The binder covers a mostly helical patch on a urease accessory protein from Brachybacterium, where an exposed leucine and a tryptophan lie among charged and small polar side chains. It is a 68-residue minibinder with three helices and a short tail.

Target sequence: MSIPTRLAIDGLAVRAYGRLDLLETRLVHILGSLDPTPHGTRVAEHAALAVVEHSDSCVLLHDGPGIAGAALDALTLSAPDRAVVIARRGVTQWHETLASSGALVLEGPASLLLAHLADAALVIEQAHSALPHSPRIACVPGPILTAATAGSNALLVRPDVEIVPELDQWARRLRYAAQRPRQYQVAD

Starting binder sequence: SEEQEEKDEKEFKKLMKKFKELAAKAIKGESTAADKAEFKEVRKLIAELLERSDKLRTMFRAEMLAMN

Here is the predicted structure of the unmutated complex.
């Protein structure tokens, strides 16, 4: 069991495992259904890898099943040192594996951390239309007439949501996205 | 083919066992340079198998959840 670094990120108390310098990168939150279609999982995998391949960004994920899990699996195999993962239920051996491979694992108030850390957000497959908290929101179109994508498709009509019909082009545009300044202080 | 799928699943299980062994060494801080190189190769080989098979993608997701 590795020992966490205790820190405050913009005043939020956090325990961190792994590479703290990932907090200095642009962070792209990939999110969506906890019960995705097979196509949604492939989109999530491609999206995570596209962020890594076409930009200097890291991928921010709230761990769990579904879209976020598919994205994390792709990073675990291909670029674990580009993952920033917020642990859902405390730190496990899986999180220790990620941290030892160059990832950053955070334990803290997940909703607030996601809102504070996400420089951009990509929504893949939601039945509901709730917006993620990010200054820059993008969404992947899905099929109509199905519940799995009804909510995320509803986001596409919004003027403040970027429509993403092609992932590599979207990922290349991330190089020009703003990166929020972040301050963190190690408590120990 | 069905024969190829069986070979891929057997290879996946072998690689997954090795993945877990190498991850355990890394967590303990006991990885040698050779272990780190092998871990990178094992991850690459698993990724190649997953490119070919939705079944293996599902199995990998289950393995990662079990480790969580």
């Amino acid at each position: 069991m590795s020992i966490p670094t205790r820190l405050a990120i913009d005043g939020l108390a956090v325990r961190a495992y792994g590479r703290l310098d990932l907090l200095e990168t642009r962070l792209v939150h990939i999110l969506g259904s906890l019960d995705p279609t097979p196509h949604g999982t492939r989109v999530a995998e491609h999206a995570a890898l596209a962020v890594v391949e076409h930009s200097d960004s890291c991928v921010l994920l709230h761990d769990g099943p579904g879209i976020a899990g598919a994205a994390l699996d792709a990073l675990t195999l291909s670029a674990p040192d580009r993952a920033v993962v917020i642990a859902r239920r405390g730190v496990t051996q899986w999180h220790e594996t990620l941290a030892s491979s160059g990832a950053l694992v955070l334990e803290g108030p997940a909703s607030l951390l996601l809102a504070h850390l996400a420089d951009a957000a990509l929504v893949i497959e939601q039945a509901h239309s709730a917006l993620p908290h990010s200054p820059r929101i993008a969404c992947v179109p899905g099929p109509i007439l199905t519940a799995a994508t009804a909510g995320s498709n509803a986001l596409l009509v919004r003027p403040d949501v970027e429509i993403v019909p092609e992932l590599d082009q979207w990922a290349r545009r991330l190089r020009y996205a703003a990166q929020r300044p972040r301050q963190y202080q190690v408590a120990d | 083919s069905e024969e190829q799928e069986e070979k891929d699943e057997k290879e996946f299980k072998k690689l997954m066992k090795k993945f877990k062994e190498l991850a355990a060494k890394a967590i303990k801080g006991e990885s040698t340079a050779a272990d780190k190189a092998e871990f990178k190769e094992v991850r690459k080989l698993i990724a190649e198998l997953l490119e070919r098979s939705d079944k293996l993608r599902t199995m990998f997701r289950a393995e990662m959840l079990a480790m969580n």

Binder helix 1 meets target E96 and T97, helix 2 rests on target L77, and helix 3 runs from target R42 and E45 past D73 to W94. All structures and binding effects here are computed, not measured. Substitutions are always in the binder, and each mutant is compared with its parent, the best design so far.

## Mutant 1: A47V/N68Y

A47 in helix 2 touches target L77, while tail residue N68 hydrogen-bonds to target D63 and T92 and leans on W94. A47V/N68Y has a roughly neutral influence on predicted binding, so the parent stays. V47 still meets target L77, and Y68 spreads over target D63, L72, W94, H95 and L98, hydrogen-bonding to W94. The broader packing may simply offset the lost hydrogen bonds.

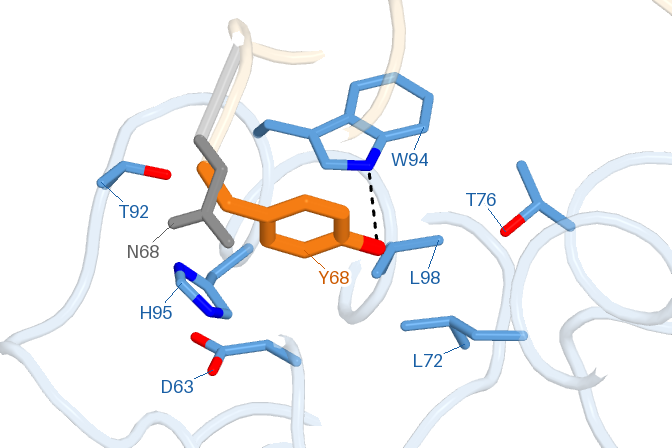
N68Y near target D63, T92 and W94, with the old side chain gray, the new one orange and target residues blue. Only one of the repeated predictions is pictured each time, with dashes for its possible hydrogen bonds; some don't hold up in repeat predictions, and the text doesn't count them.

## Mutant 2: F19S/M67N

F19 in helix 1 grazes target T76, and tail residue M67 holds target W94 through packing and a backbone hydrogen bond. F19S/M67N is predicted to be a far poorer binder than the parent and is dropped. No reliable bound arrangement emerges. Two hydrophobic side chains become small and polar, possibly weakening both the binder's fold and the tail's grip.

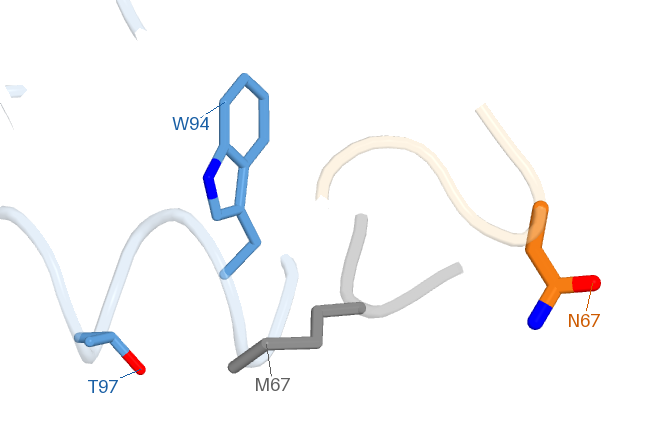
M67N, overlaid on the parent's pose, near target W94 and T97.

## Mutant 3: I27R

I27 in helix 1 lies against target E96 and T97. Introducing I27R is expected to raise binding, and this mutant becomes the parent. R27 keeps both contacts, reaches target Q93 and hydrogen-bonds to target T97, suggesting that a long polar side chain suits this polar edge. Binder R61 also shifts its hydrogen bond from the backbone of target G69 to that of G64.

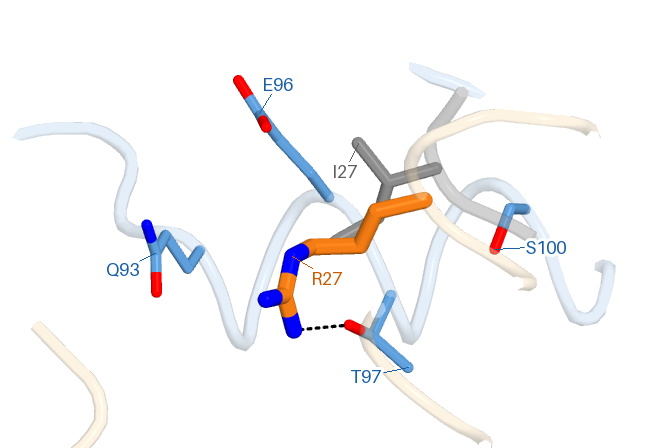
I27R beside target Q93, E96 and T97.

## Mutant 4: R27Y/R57Y/R61Y

R27 hydrogen-bonds to target T97. In helix 3, R57 forms a salt bridge with target E45, as R61 does with target D63 and D73. Following R27Y/R57Y/R61Y, the binder is predicted to bind far more weakly, and the parent stands. The complex is too uncertain to read, but tyrosine cannot pair with acidic residues as arginine does, which may explain the loss.

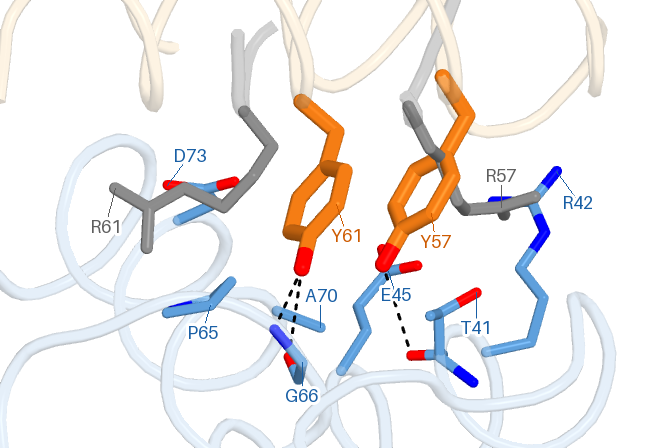
R57Y and R61Y near target R42, E45 and D73.

## Mutant 5: F39P/A47S

In helix 2, F39 contacts target T97 and A47 contacts target L77. As a result of F39P/A47S, predicted affinity decreases sharply, and neither is kept. P39 has no stable contact, S47 only brushes target L77 and S78, and binder R27 loses its hold on target T97. Proline may distort the helix, while serine is probably a poor partner for leucine.

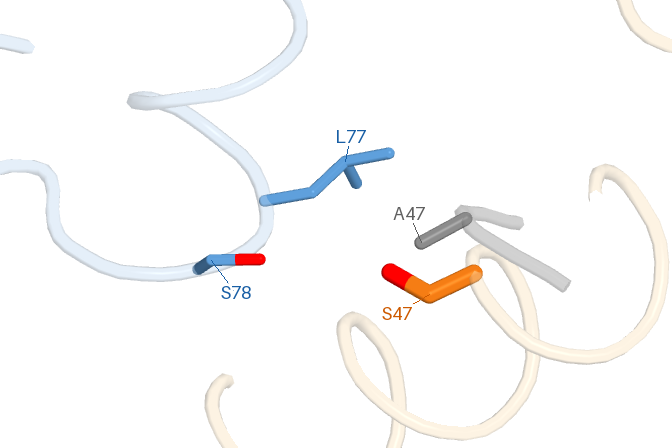
A47S beside target L77 and S78.

## Mutant 6: F19M/I46V/R61F

In this parent, F19 touches target W94, I46 in helix 2 touches target L77, and R61 pairs with target D63 and D73. As I read the prediction, F19M/I46V/R61F is a large loss for binding, so the parent remains. The mutant cannot be placed with confidence. Losing the salt bridges is a plausible cause, though the two hydrophobic swaps may contribute.

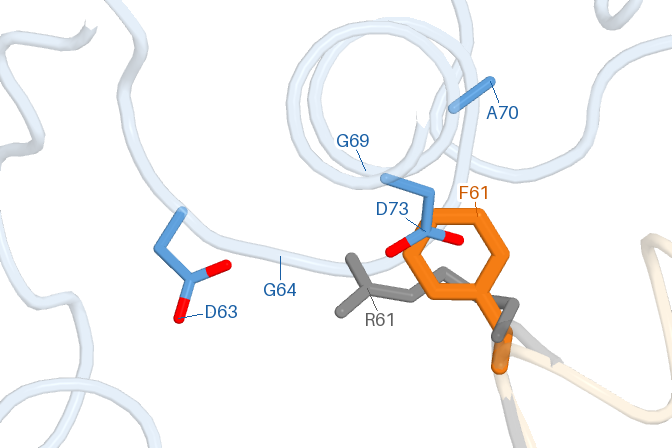
R61F, overlaid on the parent's pose, near target D63, G69 and D73.

## Mutant 7: D54A/R61M

D54 in helix 3 touches target P38 and forms a salt bridge with target R42, while R61 bridges to target D63 and D73. D54A/R61M strongly disfavors modelled binding and is discarded. No trustworthy complex results. Methionine keeps much of arginine's length, which hints that charge matters at one or both positions.

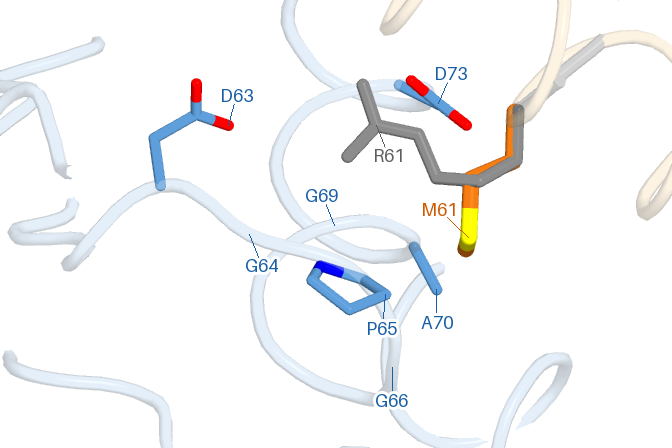
R61M, overlaid on the parent's pose, near target D63, G64 and D73.

## Mutant 8: R27I/L65M

R27 contacts target Q93, E96 and T97, whereas L65 in helix 3 has no consistent target partner. R27I/L65M is predicted to be a better binder and becomes the parent. I27 keeps those contacts without the hydrogen bond, M65 grazes target G64, and binder M67 gains packing against target Q93.

With isoleucine restored, only L65M separates this design from the start, so it accounts for the predicted gain over that design. Its faint contact does little to explain why.

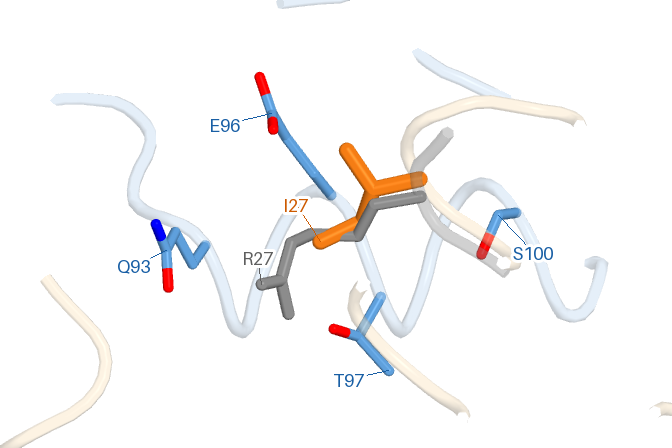
R27I beside target Q93, E96 and T97.

## Mutant 9: L50A

L50 in helix 2 sits against target L77. Introducing L50A is expected to lower binding, so leucine stays. A50 makes no lasting target contact, and binder F39 loses target T97. Alanine is probably too short to fill the hydrophobic cluster around target L77.

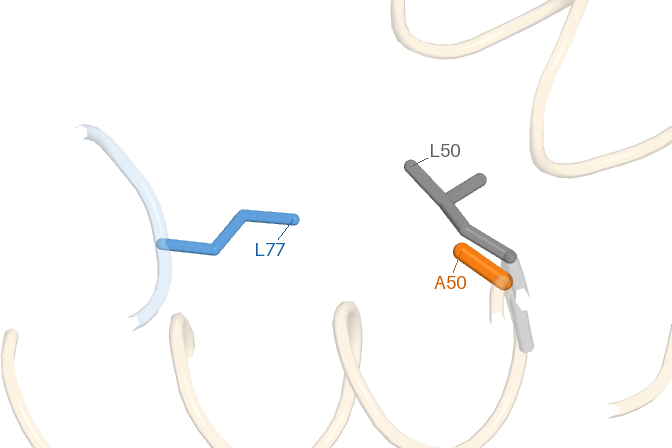
L50A near target L77.

## Mutant 10: L50F/F60G

L50 touches target L77, and F60 in helix 3 covers target D73 and L77. Following L50F/F60G, the binder is predicted to bind much more weakly, and the parent is retained. Its position on the target is uncertain. Glycine removes a large ring and may loosen the helix, while phenylalanine at 50 may crowd its neighbors.

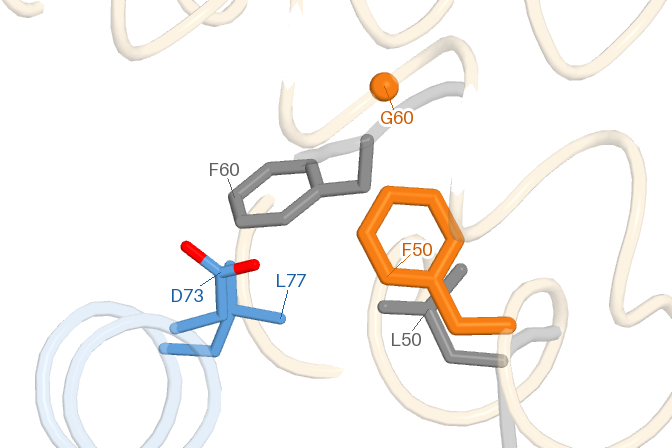
L50F and F60G near target D73 and L77.

## Mutant 11: I46M/R57Y/M67H

I46 contacts target L77, R57 pairs with target E45, and M67 lies along target Q93 and W94, making backbone hydrogen bonds. With I46M/R57Y/M67H, computed affinity falls steeply, and the mutant is set aside. There is no dependable structure to inspect. A lost salt bridge and disturbed hydrophobic packing are both plausible causes.

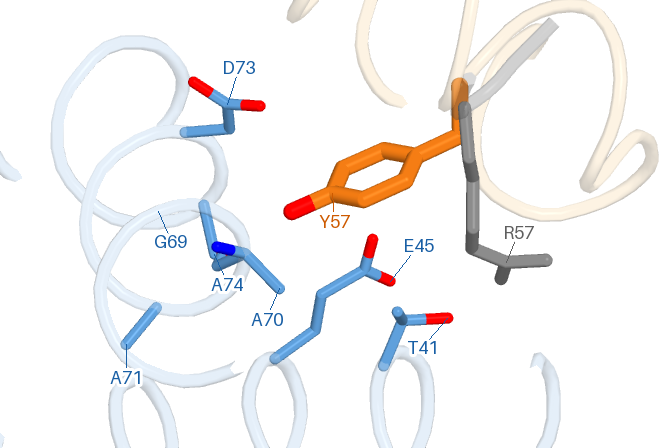
R57Y, overlaid on the parent's pose, near target T41, E45 and D73.

## Mutant 12: F19S/I46M/N68D

F19 now skims target T76 and L77, I46 presses on target L77, and N68 brushes target T92 and Q93. The way I see it, F19S/I46M/N68D is a large predicted loss for binding, and it goes no further. No convincing complex forms. F19S and I46M each recur from an earlier unfavorable mutant, hinting at damaged packing, but neither is tested alone.

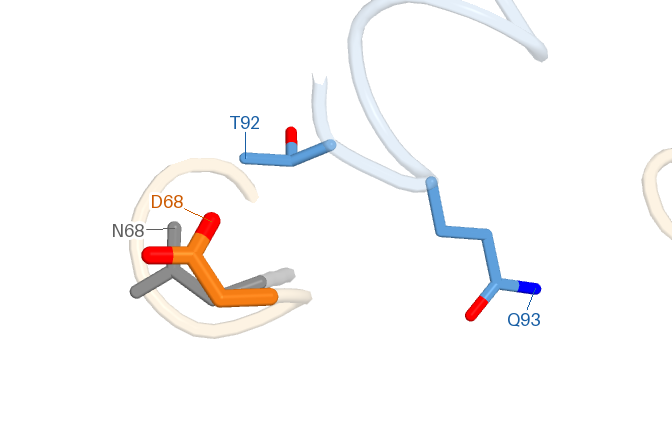
N68D beside target T92 and Q93.

## Mutant 13: L50V/R61E

L50 meets target L77, while R61 pairs with target D73 and hydrogen-bonds to the backbone of target G64 and G69. L50V/R61E heavily disfavors predicted binding, leaving the parent in place. V50 scarcely reaches target L77, and E61 puts negative charge near target E45 and D73. Repulsion probably compounds the thinner packing.

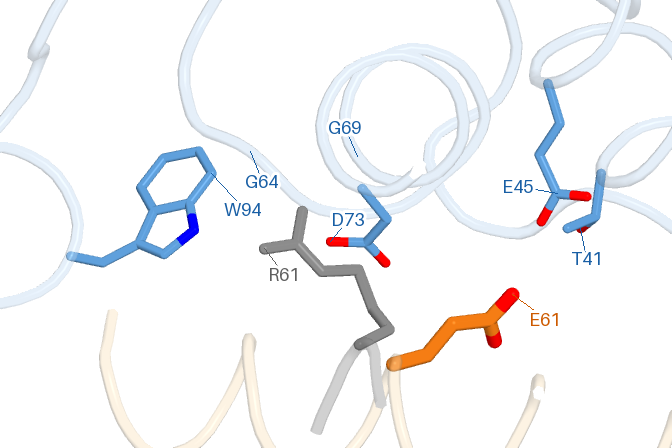
R61E near target E45, G64, G69 and D73.

## Mutant 14: E6A/A26G/M64L

In helix 1, E6 makes no stable target contact and A26 grazes target S100. M64 in helix 3 lightly touches target D73 and W94. E6A/A26G/M64L is predicted to be a better binder, and all three substitutions carry forward.

L64 and its neighbor M65 now pack against target W94, and binder R43 gains contact with target P80 and a hydrogen bond to the backbone of target L77. Contacts at positions 6 and 26 are unchanged. A closer fit around the tryptophan is a reasonable explanation, although no single substitution can take the credit.

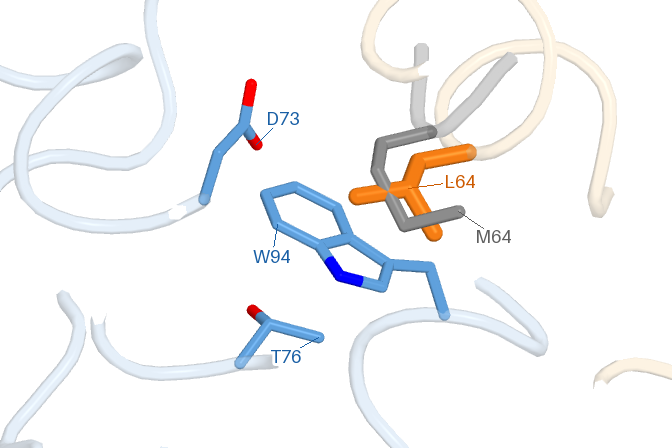
M64L near target D73, T76 and W94.

## Mutant 15: I27H/A47W/L64Y

I27 rests on target Q93, E96 and T97, A47 on target L77, and L64 on target W94. Introducing I27H/A47W/L64Y is expected to lower binding greatly, so the parent stays. H27 hydrogen-bonds to target E96 but loses T97. W47 extends to target E45, L49 and A74, and Y64 to target D63 and L72. Meanwhile, binder R43 and M65 lose the contacts they had just gained, suggesting that the bulky rings unsettle the fit despite touching more of the target.

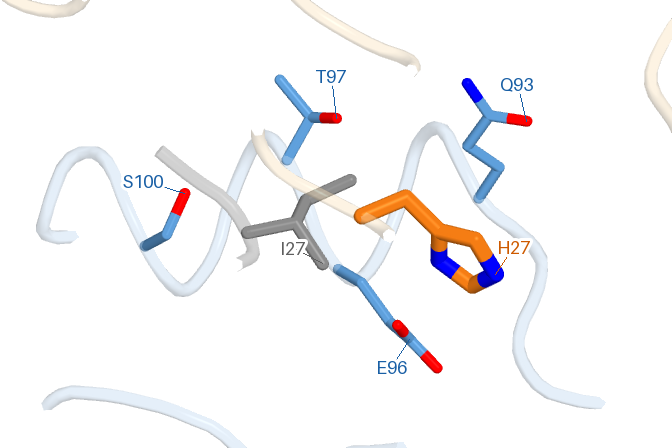
I27H beside target Q93, E96 and T97.

## Mutant 16: F60Y

F60 lies over target D73 and L77. Following F60Y, the binder is predicted to bind far more weakly, and phenylalanine is kept. Y60 retains both contacts and hydrogen-bonds to the backbone of target D73, but binder R57, R61 and M65 lose packing against target E45, G69 and W94, respectively. Making room for the hydroxyl may displace helix 3.

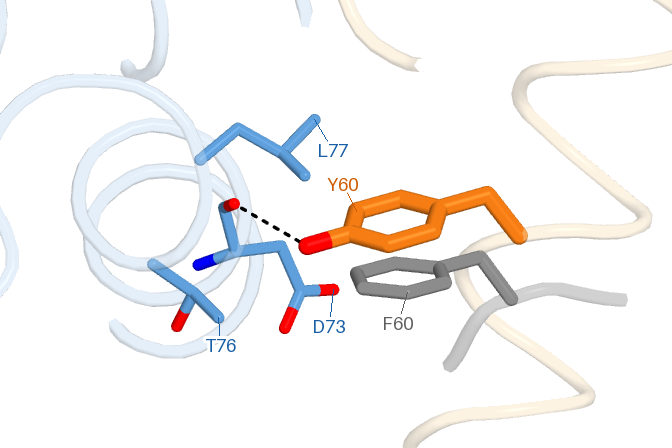
F60Y near target D73, T76 and L77.

## What this target wants

The best design is mutant 14, which differs from the start by E6A/A26G/M64L/L65M. It is predicted to bind far better than the start, and its interface is modelled with confidence.

Final binder sequence: SEEQEAKDEKEFKKLMKKFKELAAKGIKGESTAADKAEFKEVRKLIAELLERSDKLRTMFRAELMAMN

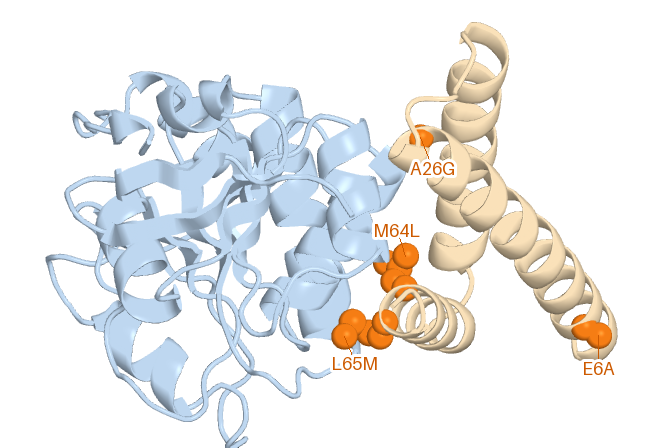
The final complex, with the target pale blue, the binder pale orange and side chains that differ from the start as orange spheres.

The predictions favor matched charges along binder helix 3: D54 facing target R42, R57 facing target E45, and R61 facing target D73. Every mutant replacing one of these fares far worse, though always with other substitutions present.

They also favor well-fitted hydrophobic side chains at two sites. Binder I46, A47 and F60 surround target L77, helped by R43. Leucine is preferred to alanine at binder position 50, although it is not a clear contact in the final model. Binder L64, M65 and M67 gather around target W94. At the edge, binder A23 and I27 cover target T97, with arginine also accepted at 27, and the A47V/N68Y pair is tolerated.

The predictions argue against negative charge at binder position 61, tyrosine at 60, proline or glycine in place of the contacting phenylalanines, polar replacements at 19 and 67, and bulky rings at 47 and 64. Of these, only tyrosine at 60 is tested alone, and it shows that a new hydrogen bond can come with much weaker predicted binding when the surrounding packing suffers.